Side-chain replacements in a minibinder against FapR

The starting design is a 64-residue minibinder modelled against the bacterial transcription factor FapR.

Target: MRAKKRQRQSELQSLLDDNPFLTDQELAERFAVSIQTIRLDRMELGIPELRERVKMVANDAYAKIKSLGEEELIGDLWQFEPEVRGVSTLDATMEMIYEKTMTVRAEHIFAQANSLAVFMANSSEAITVGASVQFLRPVYAGERLVCTAAIVKREEKRIHMDVTTTSTDSLVFSGKFILGISV

Starting binder: MSKEEELELIRYAFKYGRANYFFPELVSVEPFKEFIKALNKQLSHYIIEGKEENGRLKVKIKER

Predicted structure:
């Protein structure tokens, strides 16, 4: 019993090290044991559930680039078509507002847009060299800001981007950004 | 999983995708493709579509 259990747990650890996405069902089938047995094995080995393993894999991949540069994306990336366009979301919080008006400070709206534009430039040395922007309506805490940056034109040393932000299908921000990419 | 839980996991897929896109020599595309394949099996409300080009996987989501 103990030797067979130790062997199973050793093999289970090795399988999950190699493929962290194996489900408890798949593992149960491989070892010809119940799903409950697999769950108990994971608990004894300190192996988290699948959802947590997914997060760990993504975080580990991202950590490899952190030593080369800093992540400055404001908000969360929702769509990423490299060289074409990207979409990010930002939930407006009470931290972002003027308390007297309950409106989101413009710097947060600009930061989401600019960070997405820089993210889209595909260069650690990209800098914003110009932006022409309009803030088209007030934004309030609790709104979800959906920001789209689309590459309009590529030149030798510059990228031109149109960046728009909406909330509930209403336009709140529009900007034309120019990024320098030559160093 | 709920839509909200799936969206949380999808954010991690895009985080991985950024790492692959900007640094494909450090974060290679093949493990990322396996990540996306595995994640799609767990999603019931969304699907992540990927298109590979030059060691980079371009991803976007759609509702099922």

The binder's first helix lies across the target helix bearing K55, A58 and Y62 and reaches the target strand around F80. Its second helix covers target F21, L50 and V54, and its second strand pairs with the target strand through backbone hydrogen bonds between binder V59 and target F80. All structures and binding effects here are computed, so they are plausible estimates rather than measurements.

Each variant is built on the best design so far, called the reference, and compared with it. Replacements are always in the binder.

The first variant carries F35M, in the second helix, and is predicted to bind better. The phenylalanine packs against target F21, V54, V57 and A58; methionine keeps all but A58. Meanwhile, binder K15 reaches target A58 and binder Y16 reaches target V57. A flexible side chain probably fills this hydrophobic patch while leaving more room for the first helix. M35 enters the reference.

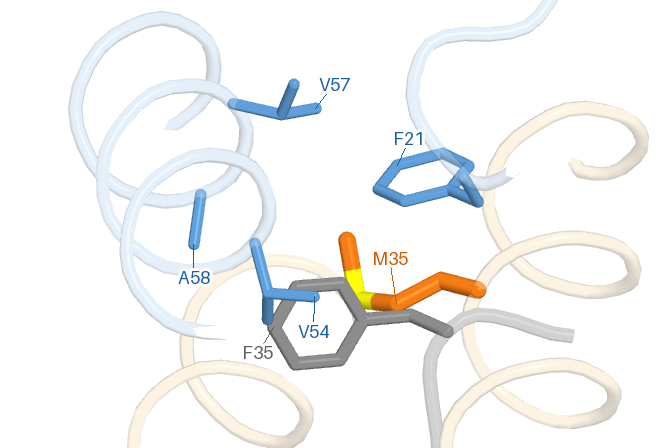
F35M beside target F21, V54, V57 and A58, with the old side chain gray, the new one orange and target residues blue. Only one of the repeated predictions is pictured each time, with dashes for its possible hydrogen bonds; the text counts only contacts that most of the models share.

With L9Y in the first helix and Q42F in the second, computed binding goes down. Leucine 9 packs against target R51 and K55, whereas tyrosine hydrogen-bonds to R51 and loses K55. Phenylalanine 42 touches target L50, as glutamine does. The rings may be too bulky for these sites, though either could be responsible. Neither is kept.

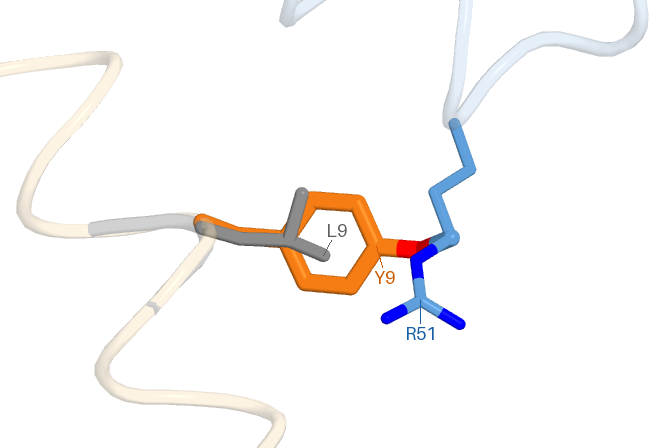
L9Y near target R51, with the old binder laid onto the new pose.

G17A and Y21A, both in the first helix, give a variant expected to be a stronger binder. In the reference, neither the glycine nor the tyrosine makes steady contact with the target. Now both alanines pack against target F80, and A21 also meets target P82. Alanine favors a helix more than glycine does, and small methyl groups plausibly let this helix settle against the target's rings. Both are carried forward.

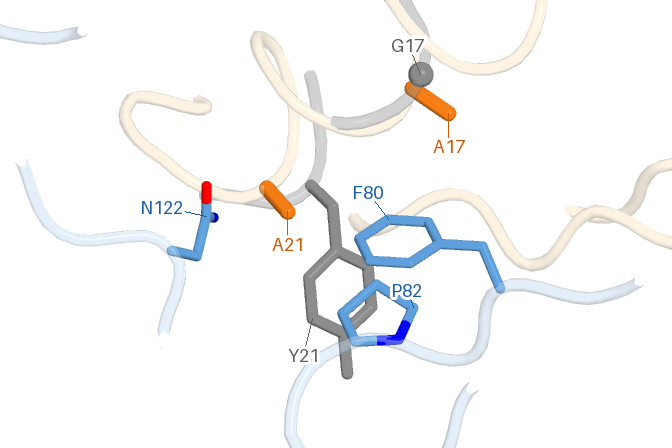
Y21A and G17A near target F80, P82 and N122, with the old binder laid onto the new pose.

The strand replacements Y46K, I61V and E63I leave computed binding about the same. All three positions pack against target W78 before and after, and valine 61 retains the backbone pairing with it. The tryptophan seems to accept varied neighbors, although opposing effects could cancel. The reference stays as it is.

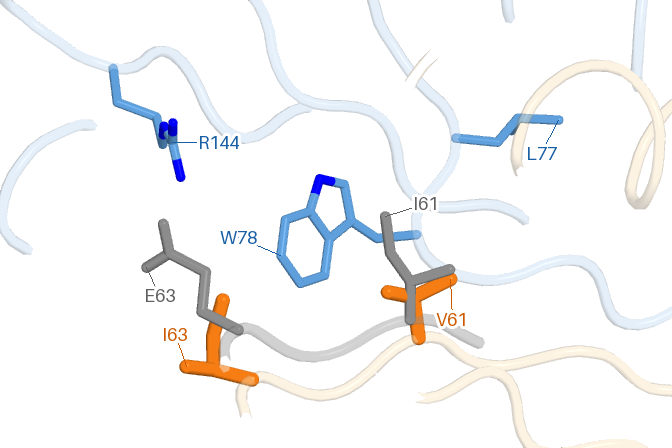
I61V and E63I near target L77, W78 and R144.

The modelled interface improves with L7K and F22A in the first helix. Leucine 7 merely packs against target D76, while lysine forms a salt bridge, a more natural pairing for a carboxylate. Phenylalanine 22 touches target I65, L68, N122 and S123; alanine keeps only L68, which binder R18 now also reaches. The gain may come from the charge pair, from room made for R18, or both. K7 and A22 join the reference.

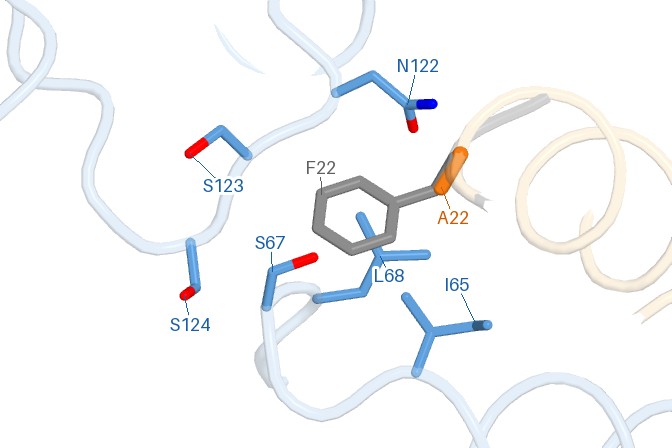
F22A near target I65, L68, N122 and S123.

A variant combining A22K, P31D and M35Y is predicted to bind more weakly. Lysine 22 still touches target L68, but binder R18 no longer does. In the second helix, aspartate 31 loses the proline's marginal contact with target F21. Tyrosine 35 adds packing on target A58 and a hydrogen bond to the backbone of target V54. The result fits the idea that a ring crowds position 35, but the other replacements could equally explain it. All are discarded.

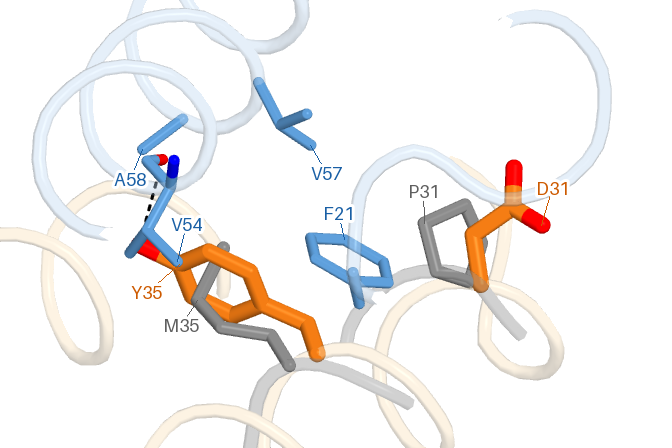
M35Y and P31D near target F21, V54, V57 and A58.

R11H and K15L, in the first helix, make an expected weaker binder. Neither arginine nor histidine at position 11 has a steady target contact here. Lysine 15 packs against target Y62 and hydrogen-bonds to target N59, and leucine can supply only the packing. Losing that polar tip is a likely cost, and the reference keeps R11 and K15.

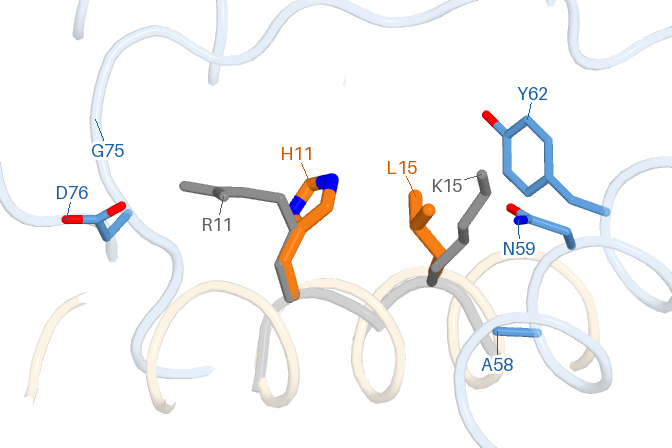
K15L and R11H near target N59, Y62 and D76.

Computed binding falls sharply with A21Q and the second-strand replacement R56K. Glutamine keeps the alanine's packing on target F80 and P82 and adds a hydrogen bond to target N122. Lysine 56 stays against target P82 and gains a salt bridge with target E83. These gains do not explain the decline. Possibly the glutamine crowds a tight site, and binder R18 does lose touch with target L68. The pair is dropped.

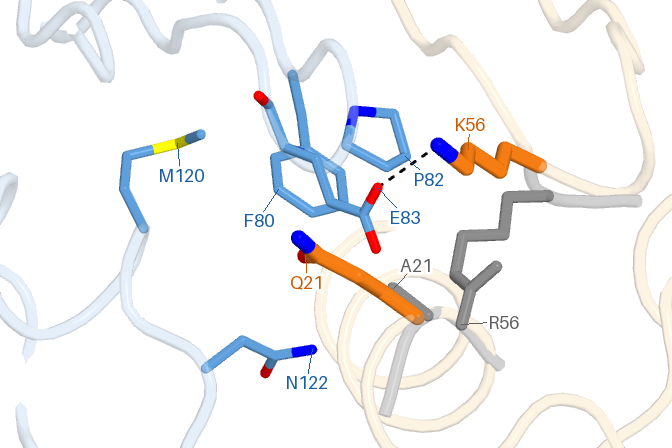
A21Q and R56K near target F80, P82, E83 and N122.

The variant with R18E and V59L is predicted to bind much worse. From the first helix, arginine 18 forms a salt bridge with target E71, hydrogen-bonds to Y62, N122 and the F119 backbone, and packs against L68, F119 and N122. Glutamate retains only contacts with Y62 and F119. Leucine 59 preserves the strand pairing with target F80. Reversing the charge near E71 is the likelier cause, although leucine also suits a strand less well than valine. Neither is retained.

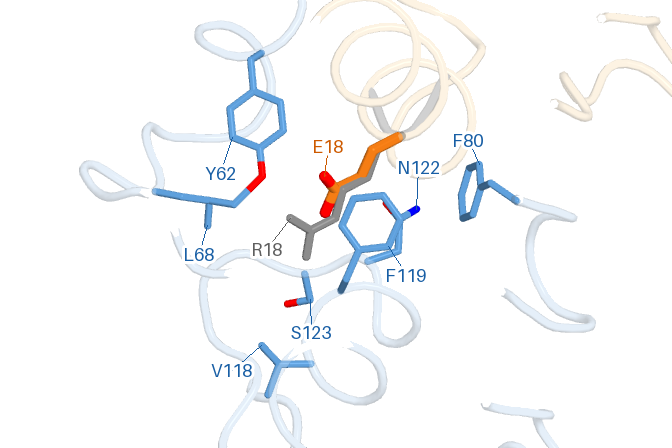
R18E near target Y62, L68, F119 and N122.

With E34R in the second helix and L57V in the second strand, computed binding goes up. Glutamate 34 hydrogen-bonds to target N19 and packs against N19 and F21. Arginine stays on F21 and bonds instead to the backbone of target D18, an acidic residue whose surroundings may favor a positive charge. Position 57 only grazes target F80 and P82 in either form, so any benefit from valine may lie in supporting the strand. Both pass into the reference.

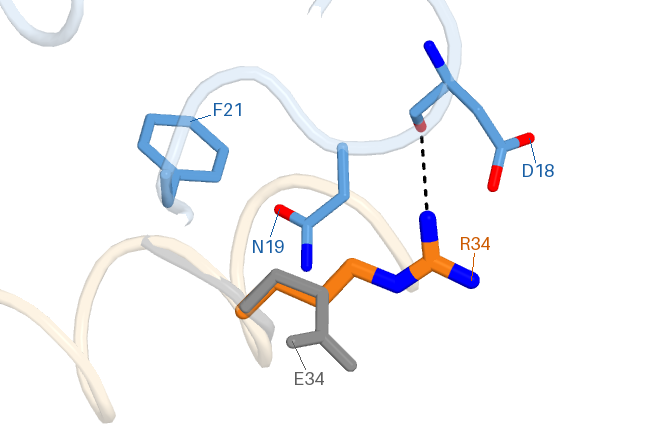
E34R near target D18, N19 and F21.

Y12S and L39I, one in each helix, produce no clear change in predicted binding. Tyrosine 12 packs against target K55 and A58, which serine scarcely reaches, while isoleucine 39 takes over the leucine's contact with target V54. The ring appears dispensable in this combination, perhaps offset by a new salt bridge between binder R11 and target D76. The reference is unchanged.

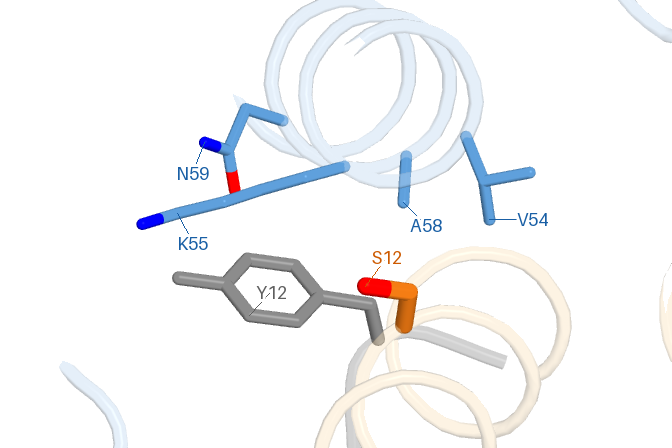
Y12S near target V54, K55, A58 and N59.

The modelled interface deteriorates greatly with R56M and I61L in the second strand. Methionine still packs against target P82, and leucine keeps both packing and backbone pairing with target W78, so the contacts offer little explanation. Position 56 loses a positive charge near target E83, and position 61 loses the β-branching that favors a strand. Either might matter, and both replacements are set aside.

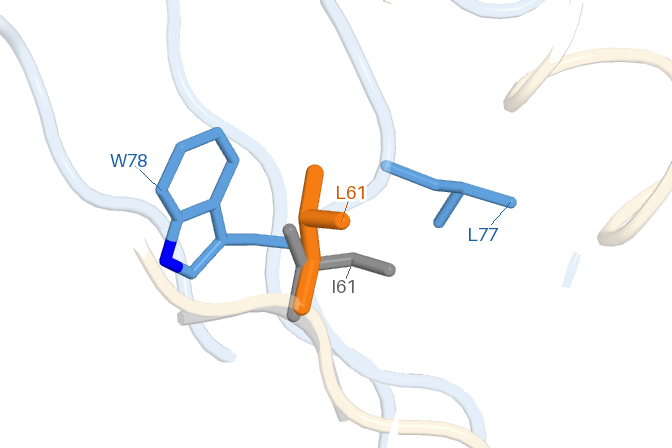
I61L near target L77 and W78.

A variant with Q42E and V59I is expected to bind about as well as the reference. Glutamate 42 packs against target L50 as glutamine does, and isoleucine 59 maintains the backbone bonds to target F80. Both preserve much of the original shape, including the β-branch at 59, which may explain the tolerance. Neither is adopted.

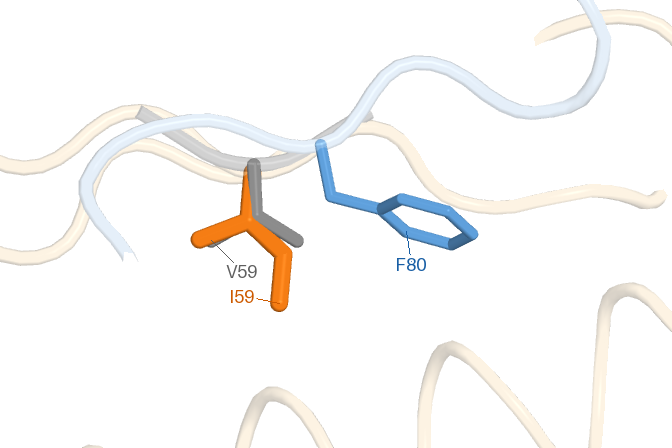
V59I beside target F80.

R56K and K60G, in the second strand, are together predicted to bind more tightly. Lysine 56 keeps the arginine's packing on target P82 and adds a salt bridge with target E83. Glycine 60 gives up most of the lysine's contact with target Q79, while binder K58 gains a salt bridge with target E81. Better pairing with these glutamates plausibly helps. Since R56K also occurred with A21Q, that earlier decline now points more toward the glutamine. K56 and G60 are kept.

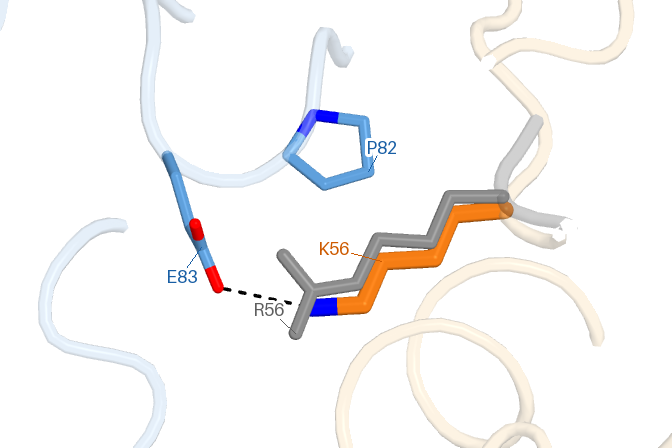
R56K beside target P82 and E83.

M1Y, A21N and I61N make a variant expected to be a far weaker binder. At the amino terminus, tyrosine loses most of the methionine's packing on target R51. Asparagine 21 touches target P82 but no longer F80, and binder F14 loses target Q79 and F80. Asparagine 61 still pairs with target W78, but puts a polar group with little strand preference beside the ring. Poorer packing along the target strand is a reasonable reading, though no single replacement can be blamed. None is carried forward.

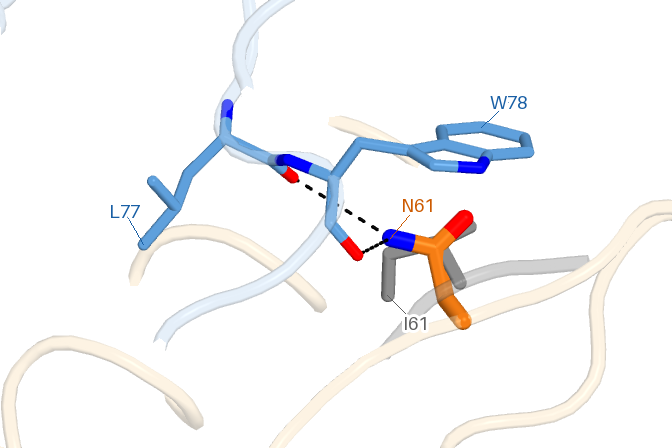
I61N near target L77 and W78.

With the loop replacements F23N and L26I and the strand replacement I61V, the modelled interface improves. Asparagine 23 largely gives up the phenylalanine's contact with target I65, while isoleucine 26 reaches I65 and keeps the leucine's contact with target K64. Valine 61 preserves the isoleucine's interactions with target W78. Because I61V appeared earlier in a neutral variant, the repacked loop is a plausible but unproven source of the gain. All three are retained.

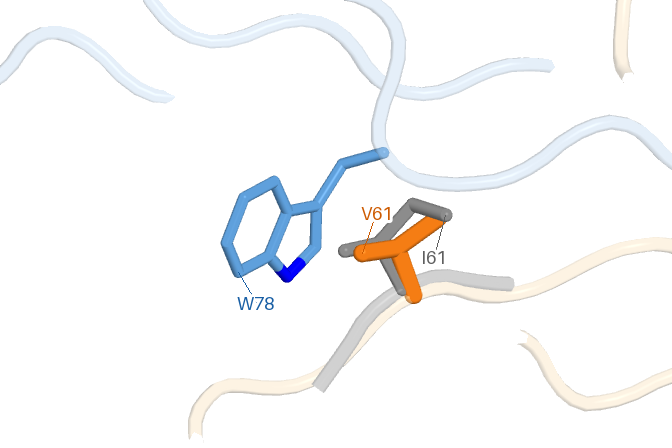
I61V beside target W78.

This last variant is the best overall. It has a confidently modelled interface and is predicted to bind far better than the starting design.

Final binder: MSKEEEKELIRYAFKYARANAANPEIVSVEPFKRMIKALNKQLSHYIIEGKEENGKVKVGVKER

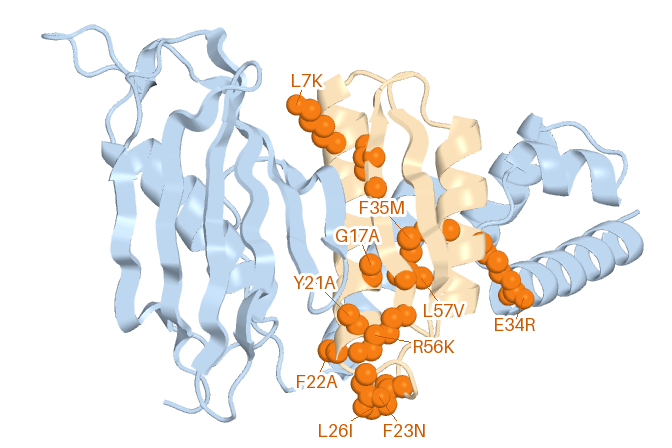
The final complex, with the target pale blue, the binder pale orange and side chains that differ from the start as orange spheres.

Since most replacements come in groups, the preferences of FapR are largely inferences. The predictions favor a binder strand paired with target W78 and F80, with valine or isoleucine at binder positions 59 and 61. They favor compact hydrophobic packing: binder F14 along the target strand, alanines at 17, 21 and 22 against target F80, P82 and L68, and flexible M35 on target F21, V54 and V57. Around this core they favor positive side chains, especially binder R18 between target Y62, E71 and N122, along with K7 at target D76, K15 at N59, R34 at D18 and K56 at E83.

The predictions argue against a ring at binder position 35 and, less directly, against larger polar residues at 21, leucine or asparagine at 61, and loss of positive charge at 15, 18 or 56. Close fit and complementary charge appear to count for more than added contacts.